Engineer: Which surface of the target does the binder cover?

Analyst: The target is a bacterial DUF2325 domain-containing protein. The binder, a nanobody, lies across a loop and the strand that follows it, reaching neighboring loops and the helices on either side. Nothing here has been made or assayed; the structures and outcomes are all computed.

Engineer: The target sequence is: MSVVIVGGNDRMAGRYKDICSSYKCKSKVFTQMPADFENKIGKPDLVIVFTGTCSHKMLGGVKKHTEKSGTPVRHLHSSSASALKNLLSEYRS

The starting nanobody, our first reference, is: QVQLVESGGGLVQAGGSLRLSCAASGSLSRVISMGWYRQAPGKQRELVAAILRGGEINYADSVKGRFTLSRDNAKNTVYLQMNSLKPEDTAVYYCNVRLARPYWGQGTQVTVSS

Computed backbone of the complex, before any changes:
């Protein structure tokens, strides 16, 4: 499963990747809005948005891209490691 | 493998209602989302509504408040209740089930006349 994570703390970006890897997920993590953000989201199986730590511009970019691509979006208020683990455990057997 | 059975499309006057259903069968243990997309002539296929494994529902802004997606887990079926239909809702509606790859229904025509 491939995932894109949007939001969260810059210091947590490596941690988010490690958590995704432990659930056998490929990941891209965007804690800040890069140039060409919508194209960089690509076509993952799931987009995960940390709403409490995501800028309005990033939220808008995700919404615009995923409405066109049809990529599923899951919103989490908390950007903690535990919140991400709980979400990813839903897709484990 | 996943099989999809769609029903419920048709012709309706503006302001009317239709209910689409999609029953899924097969290997569904790792489903990411189930829902509906639509494609009007000359346009790209777009999301209408999808329900994610955890129960969160994604709606396109153009249908919020008018369309309601629901799921019957016992029957592995999703329903799209379409109210206050407009001519711009005219399209072929496709059921979608996403696992490691997307599975698509054959599509059902919805035509909203003014």
């Amino acid at each position: 499963m491939s995932v894109v994570i949007v939001g969260g703390n810059d210091r947590m970006a490596g941690r988010y990747k490690d958590i995704c890897s432990s659930y056998k997920c490929k990941s891209k993590v965007f804690t800040q809005m890069p140039a060409d953000f919508e194209n960089k989201i690509g076509k993952p199986d799931l987009v995960i948005v940390f709403t409490g730590t995501c800028s309005h511009k990033m939220l808008g970019g995700v919404k615009k891209h995923t409405e066109k691509s049809g990529t599923p979006v899951r919103h989490l208020h908390s950007s903690s490691a535990s919140a991400l683990k709980n979400l990813l455990s839903e897709y484990r057997s | 493998q996943v099989q999809l059975v769609e029903s419920g499309g048709g012709l309706v006057q503006a302001g009317g209602s239709l209910r689409l259903s999609c029953a899924a069968s097969g290997s569904l243990s790792r489903v990411i989302s189930m829902g509906w997309y639509r494609q009007a002539p000359g346009k790209q296929r777009e999301l209408v509504a999808a329900i994610l494994r955890g129960g969160e529902i994604n709606y396109a802004d153009s249908v919020k408040g008018r369309f309601t997606l629901s799921r019957d887990n016992a029957k592995n079926t999703v329903y799209l209740q379409m109210n206050s239909l407009k001519p711009e809702d005219t399209a072929v509606y496709y059921c979608n089930v996403r696992l490691a790859r997307p599975y698509w229904g054959q599509g059902t025509q919805v035509t909203v006349s003014s």

How do they meet?

Analyst: With each chain numbered sequentially, not by an antibody scheme, the binder's CDR2 runs along target P72 to H75 and reaches E90 and Y91. CDR1 touches target M1, D45, P72 and Y91, and CDR3 also meets P72. From the framework, Y37 hydrogen-bonds to the target's G70 backbone and D61 forms a salt bridge with its K63. Edits always refer to binder residues.

Engineer: What does L52Y/Y59L, in CDR2, do?

Analyst: Predicted binding is sharply reduced. Binder L52 rests on target P72, V73 and R74, while Y59 only grazes K63 and E67. The mutant has no reliable pose. A tyrosine may be too bulky for the leucine's place, but the two edits cannot be separated here.

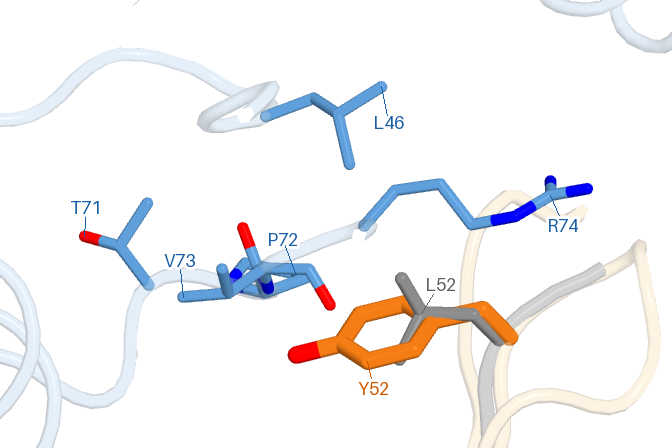
L52Y overlaid on the reference pose near target P72, V73 and R74, with the old side chain gray, the new one orange and target residues blue. Throughout, dashed lines are the polar contacts of just the one model drawn; only those that persist from model to model count as bonds in the text.

Engineer: And L52V/G54N, in the same loop?

Analyst: That is a far poorer predicted binder. Valine shortens the side chain lying on target P72 to R74, and asparagine adds a polar group where G54 skims R74 and E90. No dependable pose emerges, and either edit could be responsible.

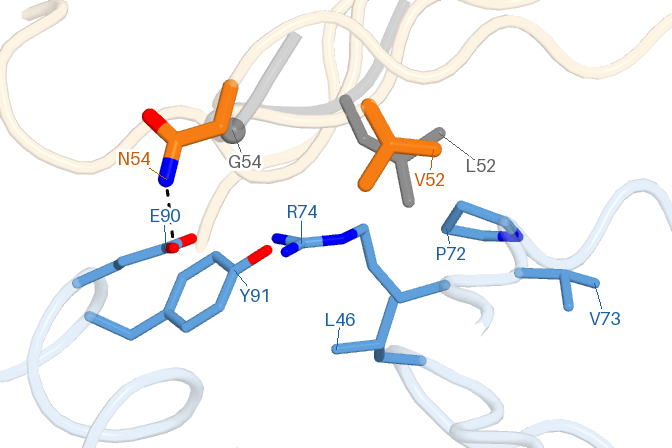
L52V/G54N with target L46, P72, V73, R74, E90 and Y91.

Engineer: How does N58R/R98N, spanning CDR2 and CDR3, fare?

Analyst: It is predicted to destabilize the complex badly. Binder N58 hydrogen-bonds to the backbone of target V73, and R98 lies against P72. A long arginine may not reproduce that close backbone bond, and a short asparagine may not reach the proline. With the mutant's placement uncertain, both remain guesses.

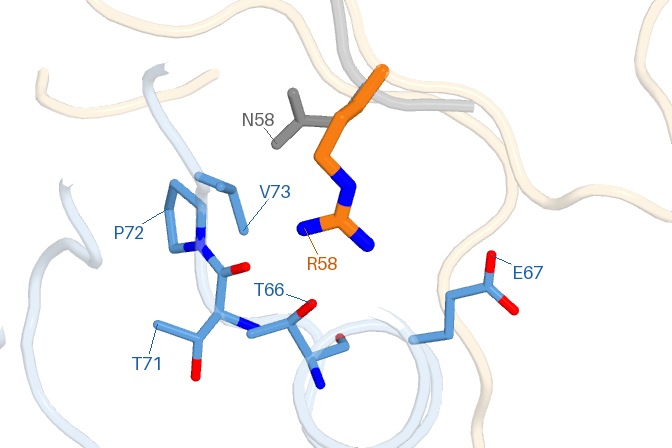
N58R overlaid on the reference pose beside target T66, E67, T71, P72 and V73.

Engineer: What about I32P/L52S, in CDR1 and CDR2?

Analyst: Predicted affinity falls steeply. Binder I32 covers target M1, D45 and Y91, and L52 covers the start of the strand. Proline constrains the backbone and serine offers little nonpolar surface, so two packing sites may suffer together. The mutant cannot be placed with confidence.

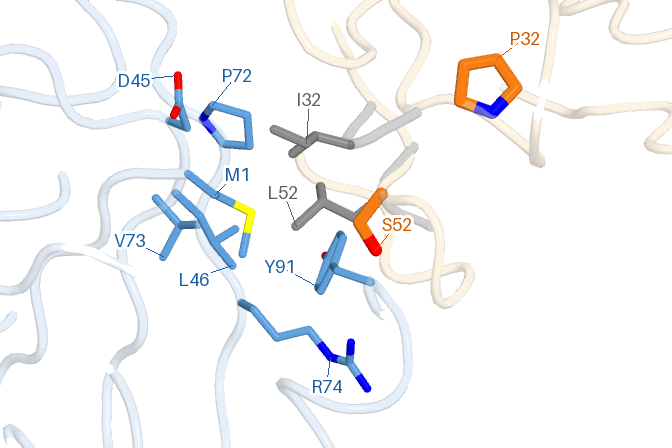
I32P/L52S overlaid on the reference pose near target M1, D45, P72, R74 and Y91.

Engineer: What happens with R98P, in CDR3?

Analyst: It is predicted to be strongly deleterious. The arginine's contact with target P72 gives way to no settled binding mode. Proline has much less reach and no backbone NH, so lost packing or a distorted CDR3 could explain this.

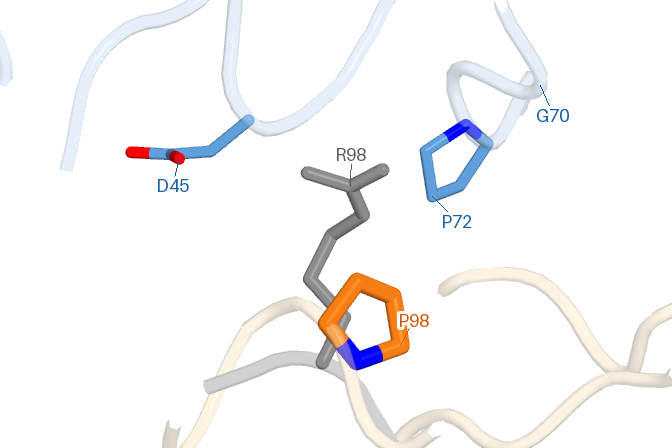
R98P overlaid on the reference pose with target D45, G70 and P72.

Engineer: And G54W, in CDR2?

Analyst: Predicted affinity rises, and this mutant becomes the reference. Where glycine only brushes target R74 and E90, tryptophan packs against L46, R74, L87, E90 and Y91 and hydrogen-bonds to the L87 backbone. Its broad ring apparently fills a recess between the strands and a helix, with its NH available as a donor. The gain comes even though binder R30 now sits near the similarly charged target R92.

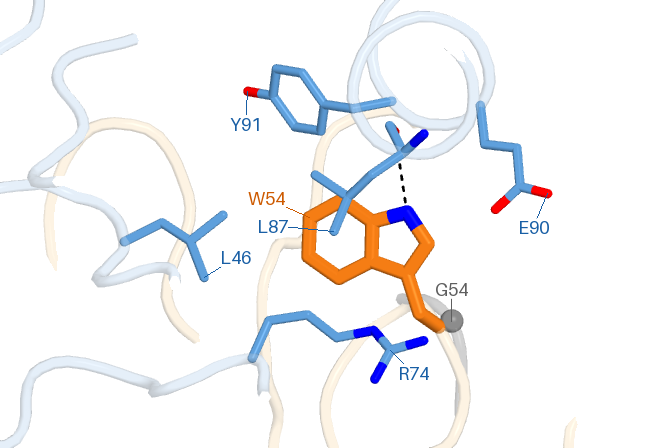
G54W among target L46, R74, L87, E90 and Y91.

Engineer: What does R53I/A100S, in CDR2 and CDR3, do on that background?

Analyst: It is a better predicted binder, so both edits join the reference. Binder position 53 leans on target Y91 before and after, and position 100 stays at the fringe of D45. Isoleucine is a reasonable nonpolar partner for a tyrosine ring, but the contacts do not explain the gain, and neither edit can take the credit alone.

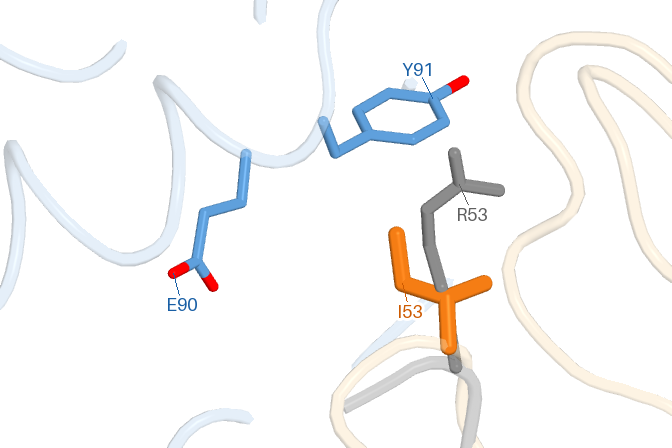
R53I next to target E90 and Y91.

Engineer: How about E56D, in CDR2?

Analyst: This edit is predicted to be highly deleterious. Binder E56 forms a salt bridge with target R74 and hydrogen-bonds to both the backbone and the side chain of H75. Aspartate keeps the packing and salt bridge at R74 but loses the bonds to H75. It is one methylene shorter, which suggests that reach matters here and charge alone is not enough.

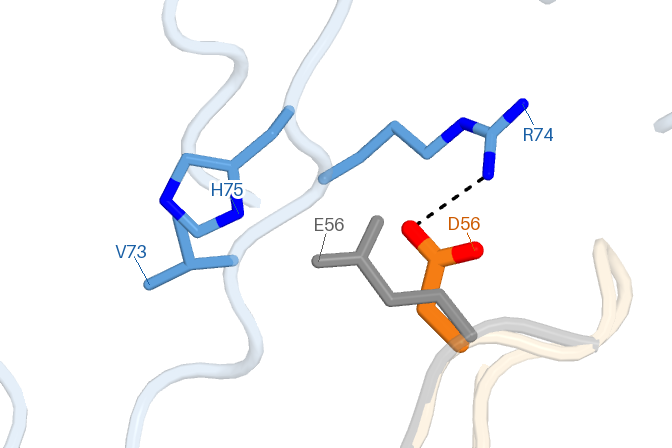
E56D beside target V73, R74 and H75.

Engineer: And L52Y by itself?

Analyst: Predicted binding drops a long way. The reference leucine sits on target P72 and R74, whereas the tyrosine mutant finds no convincing pose. This time the loss belongs to position 52 alone, and a plausible reading is that the rigid ring fits poorly against the strand.

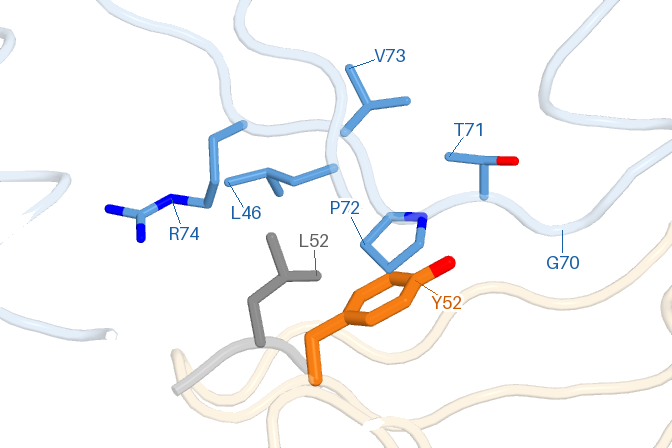
L52Y with target L46 and the stretch from G70 to R74.

Engineer: What comes of R30G/W54G, in CDR1 and CDR2?

Analyst: The pair is predicted to destabilize the complex considerably. Removing binder R30 relieves the charge conflict with target R92 but gives up packing on Y91 and R92, leaving a faint touch on S93. Removing W54 sacrifices its packing on L46, R74, L87 and E90 and its hydrogen bonds, which in the reference go to both the L87 backbone and E90. Binder L52 regains contact with target V73, evidently too little to compensate.

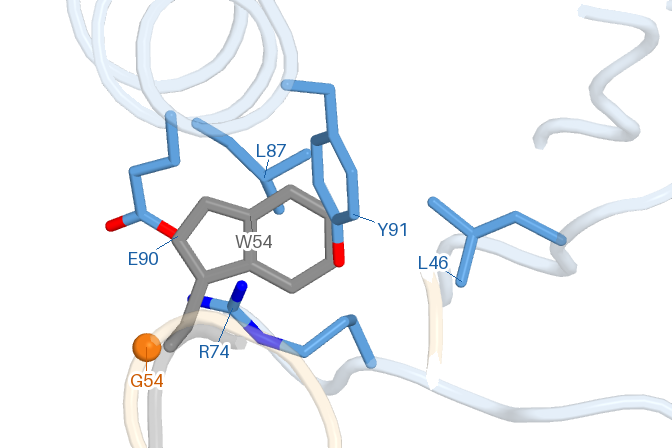
W54G with target L46, R74, L87, E90 and Y91.

Engineer: What about S33N, in CDR1?

Analyst: It is a much poorer predicted binder. Binder S33 nestles against target P72, and with asparagine there is no trustworthy pose. The larger amide may crowd the proline ring.

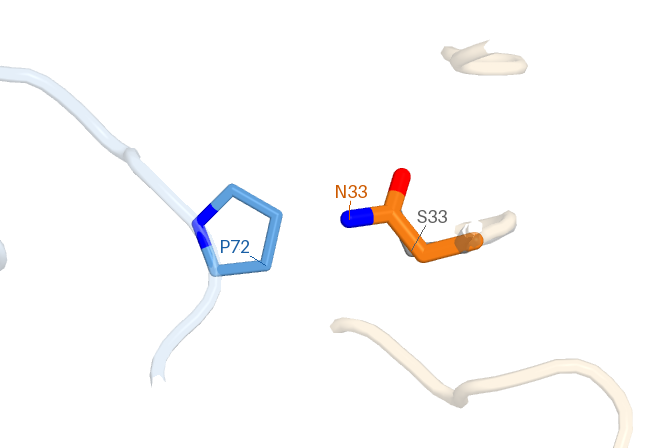
S33N overlaid on the reference pose beside target P72.

Engineer: And S33G?

Analyst: Predicted affinity again falls heavily, and the pose is again uncertain. Glycine removes the side chain that meets target P72 and makes the backbone more flexible. Since both a larger and a smaller residue fare badly, this spot may need something close to serine's size and shape.

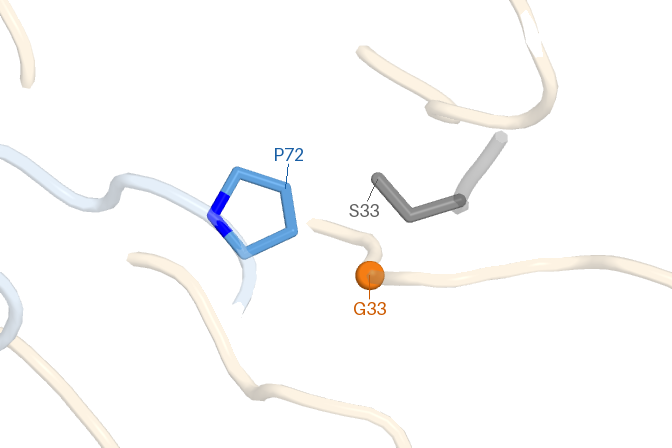
S33G beside target P72.

Engineer: What does L99M, in CDR3, do?

Analyst: Predicted binding is improved, and the edit is carried into the reference. Binder L99 has no consistent contact with the target, and methionine only just reaches D45. Its flexible chain might settle more easily at the interface edge, but such a light touch does not account for the result.

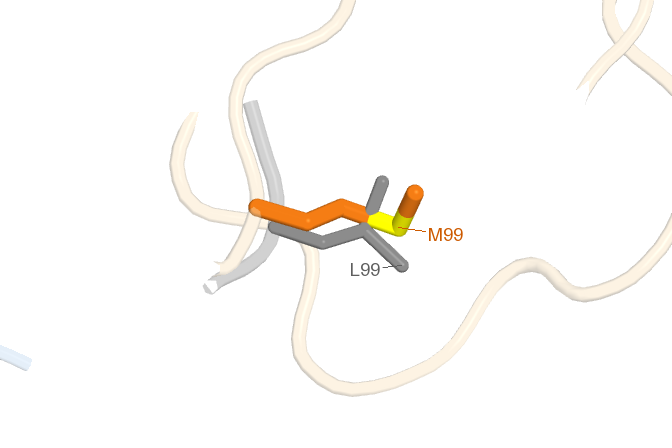
L99M, with no target residue near enough to be drawn.

Engineer: How does W54Q, in CDR2, compare?

Analyst: Predicted binding is greatly reduced. Glutamine still lies against target R74 and E90 and gains a hydrogen bond to Y91, but it loses the packing on L46 and L87 and the bonds to L87 and E90. Binder R30 also shifts away from target R92, bonding to the Y91 backbone and touching S93. These new contacts seem a poor substitute for a large ring against the two leucines.

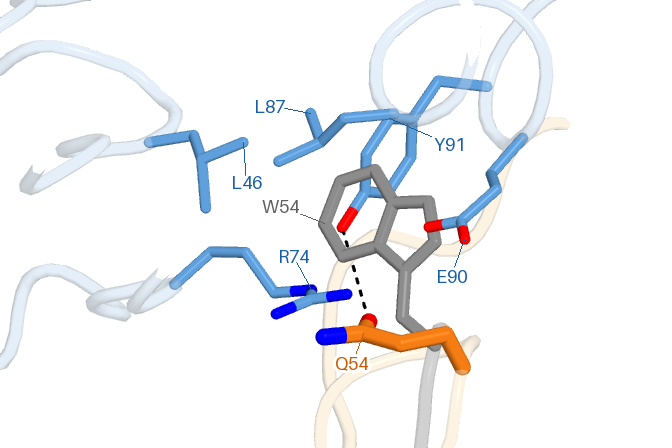
W54Q among target L46, R74, L87, E90 and Y91.

Engineer: And W54G by itself?

Analyst: It is predicted to be severely deleterious. The tryptophan's packing and hydrogen bonds shrink to a glancing contact with target R74 and E90. Binder R30 trades target Y91 for S93, and L52 picks up V73. Reverting position 54 is thus enough for a large loss even with R30 present, which supports the idea that this recess needs filling.

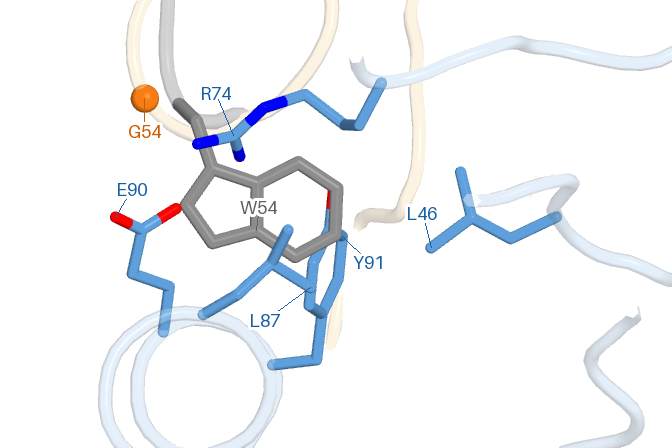
W54G alongside target L46, R74, L87, E90 and Y91.

Engineer: What about L52I/E56A, both in CDR2?

Analyst: Predicted affinity falls markedly, and the mutant has no clear pose. Isoleucine moves the branch point of the side chain that covers target P72 and R74, while alanine can make neither the salt bridge to R74 nor the side-chain bonds to H75. Given the aspartate result, E56A might suffice, so the effect of isoleucine is unresolved.

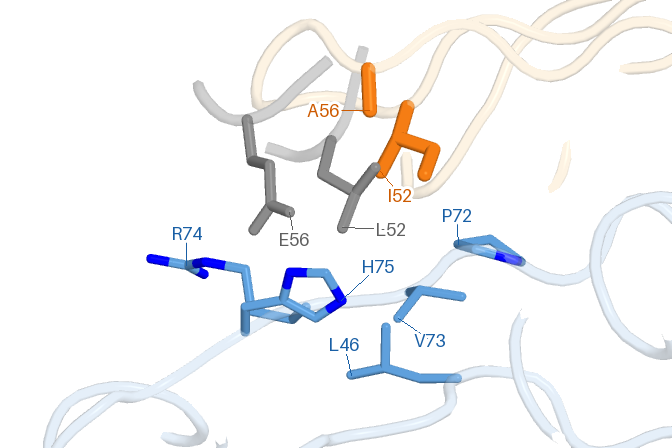
L52I/E56A with target L46, P72, V73, R74 and H75.

Engineer: Which design comes out best overall?

Analyst: The one carrying R53I/G54W/L99M/A100S. It is a far better predicted binder than the start, though its interface is modelled with only moderate confidence. Its sequence is: QVQLVESGGGLVQAGGSLRLSCAASGSLSRVISMGWYRQAPGKQRELVAAILIWGEINYADSVKGRFTLSRDNAKNTVYLQMNSLKPEDTAVYYCNVRMSRPYWGQGTQVTVSS

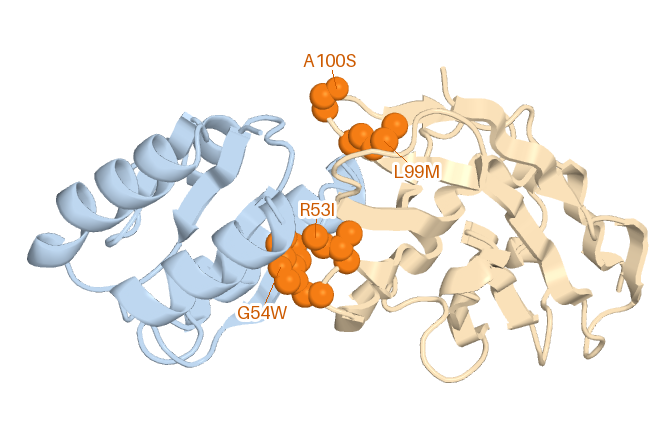
The final complex, with the target pale blue, the binder pale orange and the side chains that differ from the start as orange spheres.

Engineer: So what does this target want from a binder?

Analyst: The predictions favor a large aromatic residue at binder position 54, with tryptophan packing on target L46, R74, L87 and E90 and donating a hydrogen bond. They also favor glutamate at 56, long enough to engage both target R74 and H75. Around target P72, they favor keeping binder S33, L52 and R98; in the final design R98 also touches D45 and bonds to the G70 backbone.

Binder I32 adds nonpolar packing, and Y37 and N58 bond to the target backbone, though none of these is varied alone. M99 is favored for unclear reasons, and I53 and S100 only as a pair.

The predictions argue against glycine or glutamine at 54, a shorter acid at 56, tyrosine at 52, asparagine or glycine at 33, and proline at 98. Broadly, they favor filling the space beside target L87 while preserving the fit along P72 to H75.